Target, the large ribosomal RNA subunit accumulation protein YceD: MSANVPESLDAWRMVVARRRFDGQVSLAELTRLQGLVADTDGECSYSLEFGRDEVLRVSYVELTIDTALPLTCQRSMQRFLLPVKVTQRLGLIRDEDEESSLPEEYEALLVPEDGQLRPLDLVEDELVLAVPVVPLSPDGEAVDKDWAPSEEETKKANPFAALAALKKQ
Starting binder, a designed minibinder of 83 residues: RRREKRKFARRFLRIVKRFEDADEKEEDEIFDEADEIFREAARLFDEGDSEELELMFARFMMLMQNRREERRREEEEEEEEEQ

Backbone model:
Amino acid sequence: MSANVPESLDAWRMVVARRRFDGQVSLAELTRLQGLVADTDGECSYSLEFGRDEVLRVSYVELTIDTALPLTCQRSMQRFLLPVKVTQRLGLIRDEDEESSLPEEYEALLVPEDGQLRPLDLVEDELVLAVPVVPLSPDGEAVDKDWAPSEEETKKANPFAALAALKKQ
Amino acid sequence: RRREKRKFARRFLRIVKRFEDADEKEEDEIFDEADEIFREAARLFDEGDSEELELMFARFMMLMQNRREERRREEEEEEEEEQ
């Protein structure tokens, strides 16, 4: 008998029940990764554990992820695997105004009005955040820990310039 | 300040996710909100911290720009098929 992770779940009910889910998903199912990774070969193991910190009065889900992301090294242009092992507590909030009230141990997870969370969205979010903007392989090369973008790369990366161009004002 | 950087990254990620489902009218509002978030982050971080933040936001802005451009191409293809 397999314990399936539901496609959607009621976050507040899961907190009350203190539910734990363990799952595995192919990277190919995480569609927002397709533009960020070299390929989608591989799987991601994850868990969701809902609970409430009674001292801090925070309802949360603890997300654990264990995977390896195929990335293209921007120095060598060769494929490498970036291990990603993350444990993150996400404090459940009802609106963005509550984010400032969360203790430092928690990052905010905004729960929709219907209370429904999709586990794979949470996994995908954390993996998107884990992808380095400029992937660099640690393999055998002297990794330049003082690496910095060139002046052109810095100008291309300037969010104000990019945002202004998109708005056309 | 690592925790502060992740807070802004997560707020921006919410914006990118809203953009994926947004219509054209919502897109302008979402870009305005993204600009406000970035300006807030830029005021809070000094130059030493800002390189990572700028690169991260540039990635998210490029994803939004690519989606907008893809949507425009889809609209042009639909118009050509109707003609």

The site on the target is mixed. Acidic residues such as Glu99, Glu107, Asp125 and Glu126 lie near nonpolar ones such as Leu110 and Leu129, and a loop runs through Val131, Pro132 and Val133. The starting binder meets it mostly with helix 1 and helix 3. Arg6 and Arg10 form salt bridges with the target's Glu107 and Glu126, Leu13 sits against Asp125 and Leu129, and Arg59 hydrogen-bonds to the backbone of the Val131 loop.

Structures and outcomes here are all computed; nobody has measured the binding. Each variant changes the running best, at first the starting binder, and its mutation is kept only if the variant is predicted to do better.

## Variant 1: S50A

Ser50, on binder helix 3, has no steady contact with the target. What happens when it becomes the smaller, nonpolar alanine?

The modelled interaction gets stronger, so S50A is carried forward. Ala50 touches nothing on the target either. Elsewhere, Lys7 gains a hydrogen bond to the backbone of target Glu104, Arg10 reaches Leu129 and Phe31 reaches Lys167. How a change at position 50 would bring these about is not clear from the contacts.

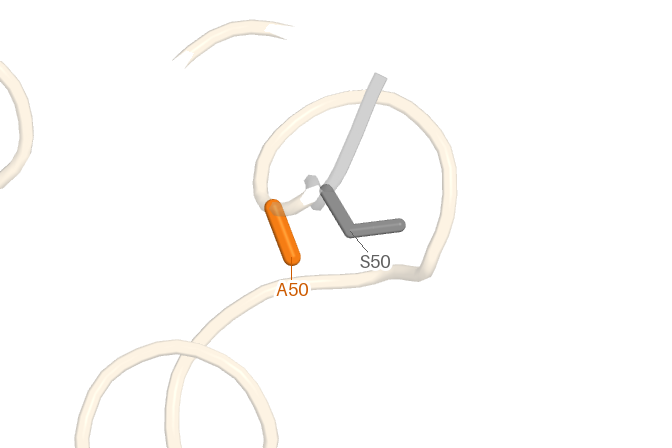
Close-up of S50A, with the old side chain gray and the new one orange; no target residue is close enough to be drawn. These views use one predicted model apiece and draw its polar contacts as dashes; the text follows the consensus of the predictions, so the two can differ.

## Variant 2: K25E

Lys25, on helix 2, also lacks a steady target contact. Does reversing its charge with glutamate matter?

The predicted effect is neutral, and the running best stays as it is. Glu25 makes no steady contact, though the binder's Met64 now rests on target Arg32. With no partner nearby, the charge at this position probably has little to act on.

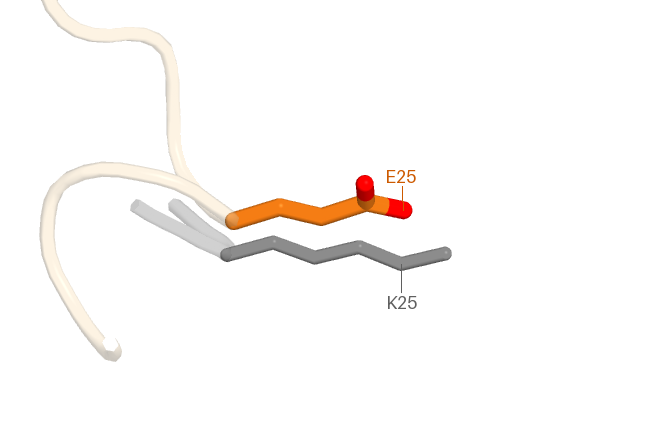
Close-up of K25E; no target residue is close enough to be drawn.

## Variant 3: D28E

Asp28, on helix 2, forms a salt bridge with target Lys167. Glutamate has the same charge on a longer side chain. Is the swap harmless?

The complex is predicted to be about as stable as before, so the mutation is not kept. Yet Glu28 loses the salt bridge, and Met62 and Gln65 lose their contacts with target Ala162 and Leu166. The bridge to Lys167 therefore probably contributes little.

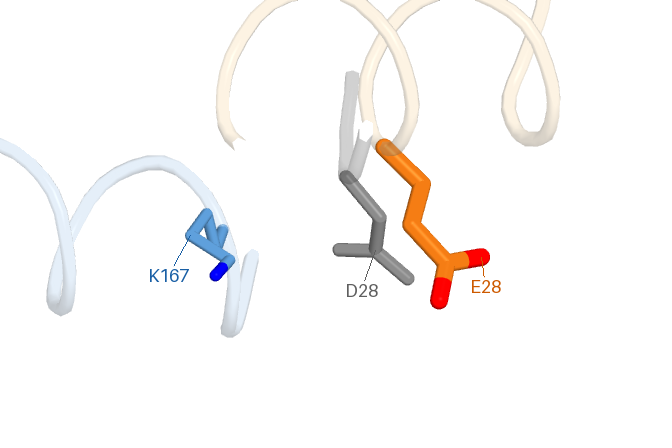
Close-up of D28E, with target Lys167.

## Variant 4: K17E

Lys17, on helix 1, forms a salt bridge with target Asp125 but also sits close to Arg32, which shares its positive charge. Which neighbor matters more when position 17 turns negative?

K17E is predicted to destabilize the complex severely, and it is dropped. The model no longer places the binder with confidence, so there are no new contacts to read. A likely reason is that glutamate repels Asp125, and any attraction to Arg32 does not make up for it.

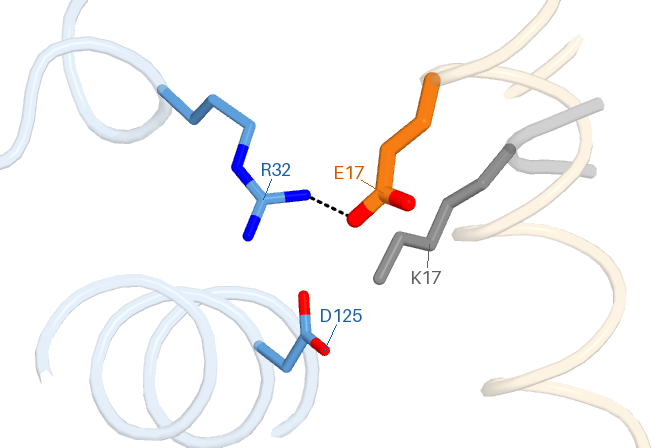
Close-up of K17E, with target Arg32 and Asp125.

## Variant 5: R10K

Arg10, on helix 1, lies against target Glu107 and Leu129 and forms salt bridges with Glu107 and Glu126. Can lysine, also positive, stand in for it?

The predicted effect is negative, and arginine stays. Lys10 keeps its place against Glu107 and Leu129 and its salt bridge with Glu107, but loses the one with Glu126. The pose also shifts, and Lys7 gives up its hydrogen bond to the Glu104 backbone. Positive charge alone seems not to be enough here, probably because the shorter lysine cannot serve both glutamates.

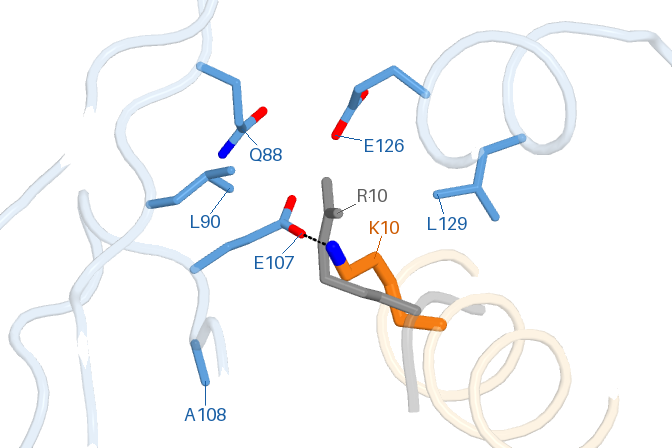
Close-up of R10K, with target Gln88, Leu90, Glu107, Ala108, Glu126 and Leu129.

## Variant 6: R14Y

Arg14, one helical turn after Arg10, forms salt bridges with target Glu96 and Glu99 and lies along Leu110. Would tyrosine, aromatic and uncharged, do as well?

The modelled interaction gets weaker, and the running best is unchanged. Tyr14 still covers Leu110 but has no charge to offer the two glutamates. Binder Glu20 picks up a salt bridge with Arg32, which evidently does not compensate. The lost charge pairing is the likely cause.

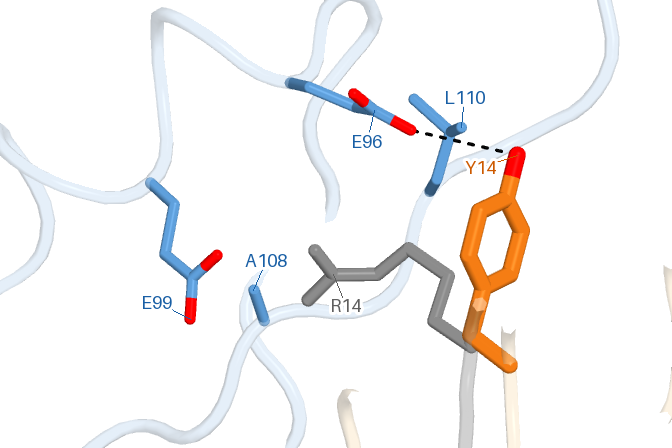
Close-up of R14Y, with target Glu96, Glu99, Ala108 and Leu110.

## Variant 7: E4F

Glu4, near the start of helix 1, sits close to target Glu104, a pairing of like charges. Does replacing it with phenylalanine bring relief?

E4F is predicted to destabilize the complex, so Glu4 remains. The repulsion is gone, but Phe4 finds no steady contact of its own, and Arg3 no longer lies against Glu104. A large nonpolar ring without a partner probably gains nothing here, though the contacts explain the loss only in part.

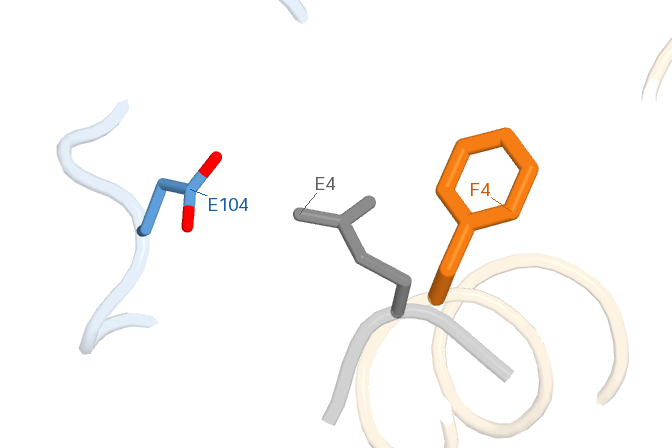
Close-up of E4F, with target Glu104.

## Variant 8: E4M

The same Glu4, still near target Glu104, now becomes methionine, which is nonpolar but not aromatic. Does a flexible side chain fare differently from a ring?

The predicted effect is strongly negative, and the mutation is discarded. Met4 has no steady target contact. Lys7 loses its hydrogen bond to the Glu104 backbone, and Arg10 moves off Leu129. As with phenylalanine, removing the like charge does not help; the contacts do not show why methionine does so badly.

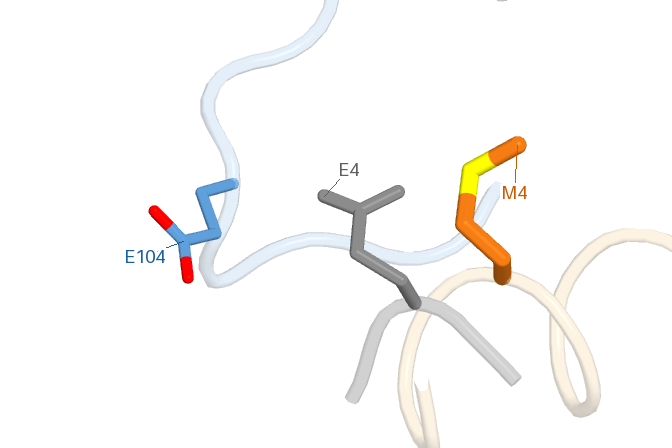
Close-up of E4M, with target Glu104.

## Variant 9: L13E

Leu13, on helix 1, sits against target Asp125 and Leu129. What does a glutamate do between an acid and a nonpolar residue?

The complex is predicted to be far less stable, and Leu13 is retained. No confident placement of the binder comes out of the model. Glutamate probably suits neither neighbor, since it repels Asp125 and offers Leu129 no nonpolar surface.

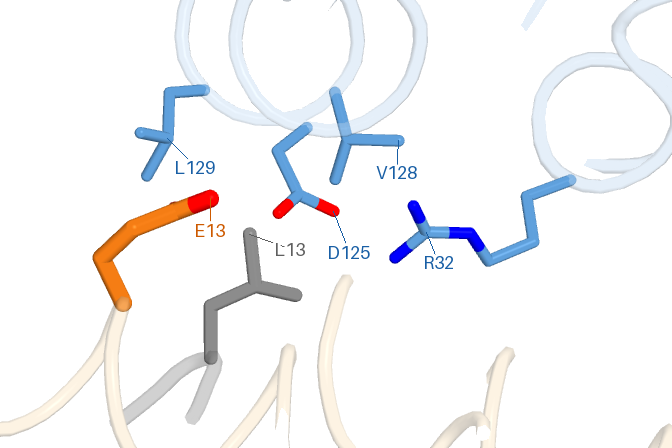
Close-up of L13E, laid onto the earlier design's pose, with target Arg32, Asp125, Val128 and Leu129.

## Variant 10: L63V

Leu63, on helix 3, rests on target Gly35 and Leu36. Valine is also nonpolar but smaller. Does trimming the side chain cost anything?

L63V is predicted to stabilize the complex, and it joins S50A in the running best. Val63 keeps Leu36 and exchanges Gly35 for Arg32. Some contacts vanish elsewhere, including Arg10 on Leu129 and Met61 on Leu163, so the tally of contacts does not account for the gain. Perhaps the smaller side chain simply fits better.

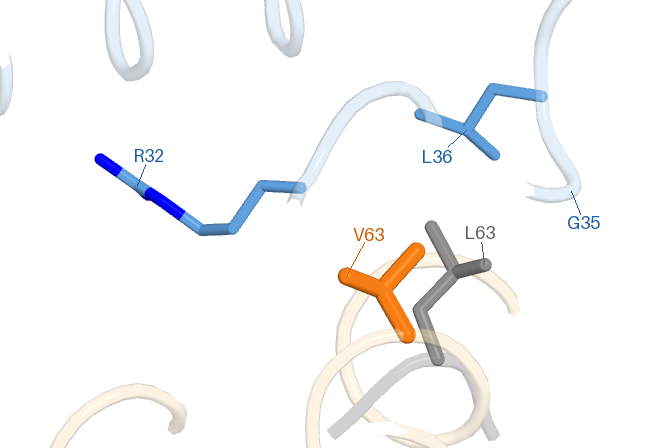
Close-up of L63V, with target Arg32, Gly35 and Leu36.

## Variant 11: R10F

Arg10 still forms salt bridges with target Glu107 and Glu126. Lysine has been tried here; what if the charge goes altogether and phenylalanine takes its place?

The modelled interaction becomes much weaker, and the running best keeps Arg10. The model finds no binding pose it can trust. Phenylalanine cannot pair with either glutamate, which fits the smaller loss seen with lysine, where part of that pairing survives.

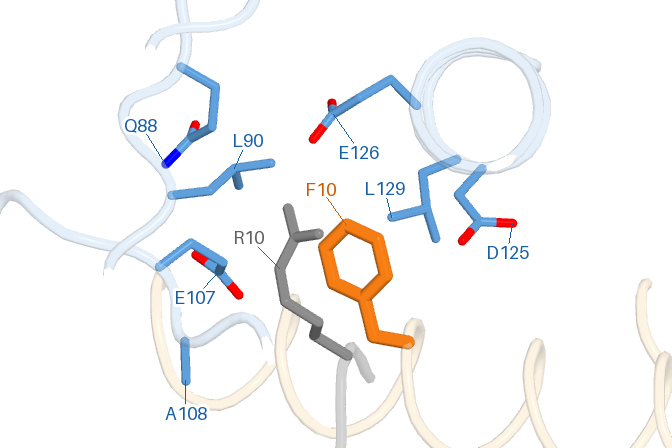
Close-up of R10F, with target Gln88, Leu90, Glu107, Ala108, Asp125, Glu126 and Leu129.

## Variant 12: L13F

Leu13 is still in place against target Asp125 and Leu129. Phenylalanine stays nonpolar but is bulkier. Is nonpolar character all this position needs?

Apparently not: the predicted effect is strongly negative, and the mutation is rejected. Phe13 touches Asp125, Leu129 and also Val128, yet the pose shifts and Val63 loses both Arg32 and Leu36. The ring is probably too large for the space that leucine fills.

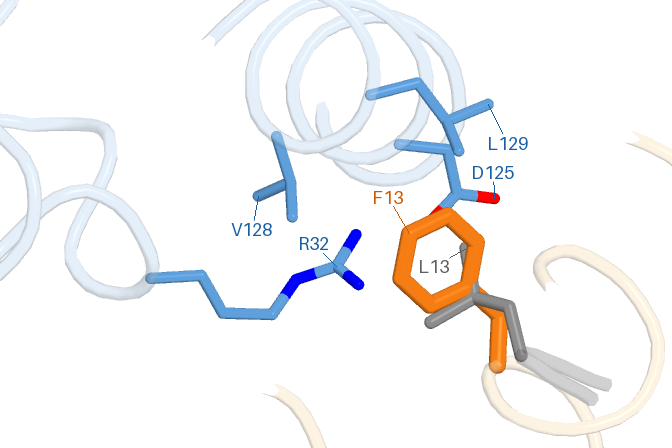
Close-up of L13F, with target Arg32, Asp125, Val128 and Leu129.

## Variant 13: L55K

Leu55, on helix 3, sits against target Val133. Does lysine, long and charged, give up anything there?

The predicted effect is close to nil, so leucine stays. Lys55 still lies against Val133, and Lys17 now also rests on Asp125. The carbon chain of lysine can probably cover the valine about as well.

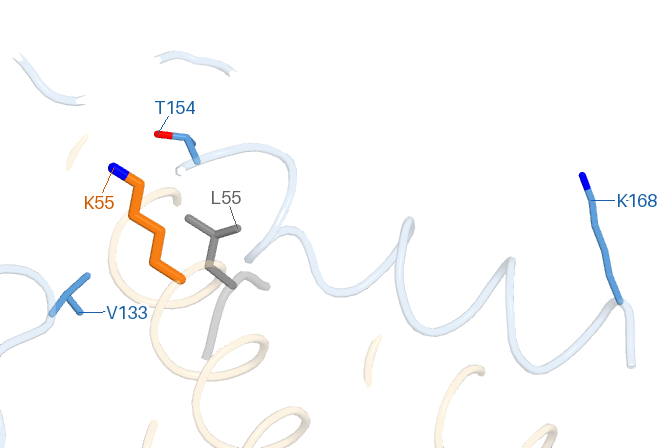
Close-up of L55K, with target Val133, Thr154 and Lys168.

## Variant 14: M56L

Met56, next along helix 3, makes only marginal contact with target Leu129 and Val133. Does leucine, nonpolar and more compact, change much?

The modelled interaction gets stronger, and M56L is carried forward. Leu56 settles against Val133. Around it, Glu54 gains a salt bridge with Lys168, while Ala58 touches Phe160 and hydrogen-bonds to Asn158 through its own backbone. A better nonpolar fit at Val133 may be what helps.

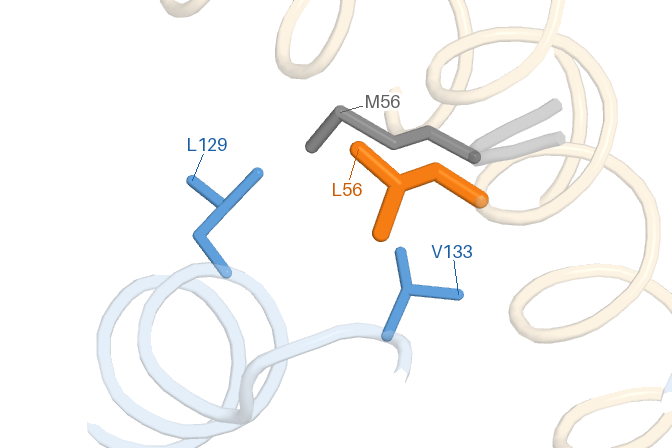
Close-up of M56L, with target Leu129 and Val133.

## Variant 15: R59M

Arg59, on helix 3, lies against target Leu36 and Val131 and hydrogen-bonds to the backbone of Val131, Pro132 and Val133. Can methionine, of similar length but uncharged, hold that loop?

R59M is predicted to destabilize the complex badly, and arginine stays. Met59 keeps no steady contact, the pose shifts, and Glu54 moves away from Lys168. Methionine cannot replace arginine's hydrogen bonds, which is the likeliest reason.

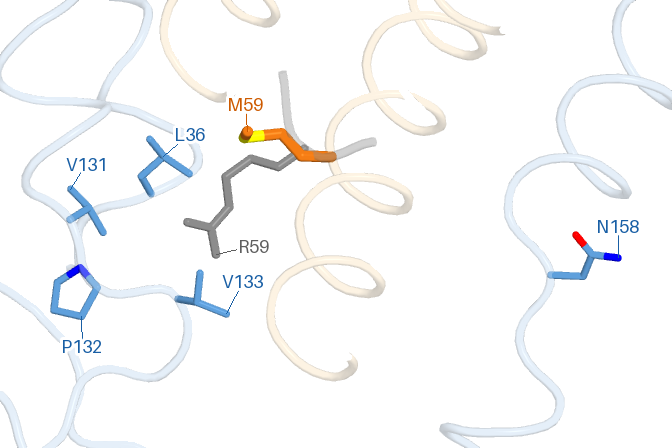
Close-up of R59M, with target Leu36, Val131, Pro132, Val133 and Asn158.

## Variant 16: R67L

Arg67, further along helix 3, forms a salt bridge with target Glu124 while lying against Arg32, a like charge. Does leucine profit by escaping the repulsion?

The outcome is a much weaker predicted interaction, and the mutation is not kept. Leu67 has no steady contact, and the pose shifts. Lys17 and Glu20 now engage Arg32, but Lys7 leaves Glu104 and Glu107. Losing the pairing with Glu124 probably outweighs any relief at Arg32.

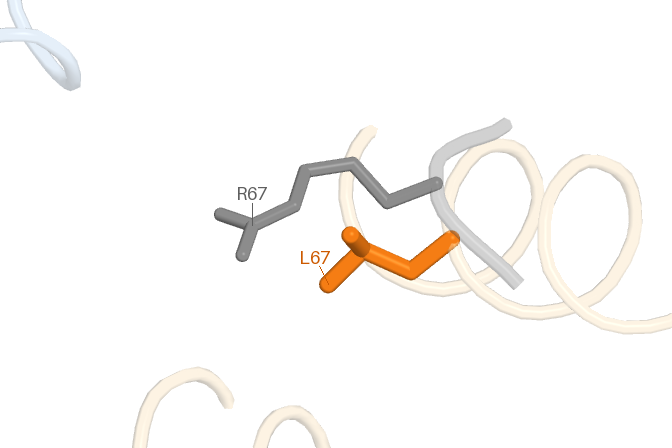
Close-up of R67L, with the old binder laid onto the new pose; no target residue is close enough to be drawn.

## Variant 17: F19L

Phe19, on helix 1, sits against target Phe160. Is leucine, nonpolar but without a ring, an adequate partner?

The predicted effect is negative, so Phe19 remains. Leu19 does not reach Phe160 steadily, the pose shifts, and Glu54 and Ala58 lose their contacts with Lys168 and Asn158. The smaller side chain probably leaves Phe160 poorly covered.

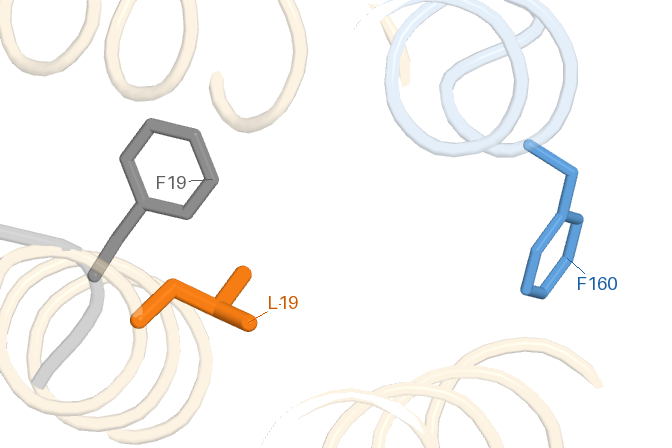
Close-up of F19L, with target Phe160.

## The final design and what the site asks for

The overall best is the starting binder with S50A + L63V + M56L: RRREKRKFARRFLRIVKRFEDADEKEEDEIFDEADEIFREAARLFDEGDAEELELLFARFMMVMQNRREERRREEEEEEEEEQ

It is predicted to bind far better than the starting binder, with a confidently modelled interface.

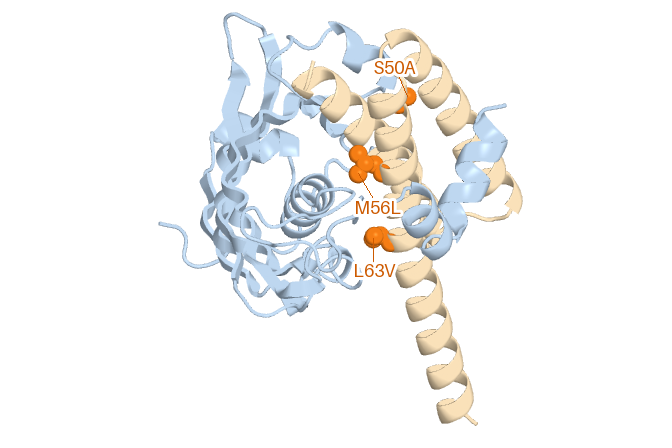
The whole final complex, target pale blue and binder pale orange, with the side chains that differ from the start as orange spheres.

What do the predictions favor against this target? On helix 1, they favor positive charge facing its acids: arginine at 10 for Glu107 and Glu126, arginine at 14 for Glu99, and lysine rather than glutamate at 17 for Asp125. At position 10 even lysine falls short. Position 13 wants leucine, neither charged nor larger, and position 19 wants phenylalanine over leucine against Phe160.

On helix 3, Arg59 holds the backbone of the Val131 loop and Arg67 pairs with Glu124; the uncharged replacements tried at both do far worse. Compact nonpolar side chains do well at 56 and 63, leucine against Val133 and valine against Leu36. Position 55 accepts leucine or lysine.

Two cautions remain. Removing a like-charge neighbor is no sure gain: both nonpolar replacements for Glu4 do worse, for reasons the contacts leave open. And the benefit of alanine at 50, which touches nothing on the target, is a prediction without a visible cause.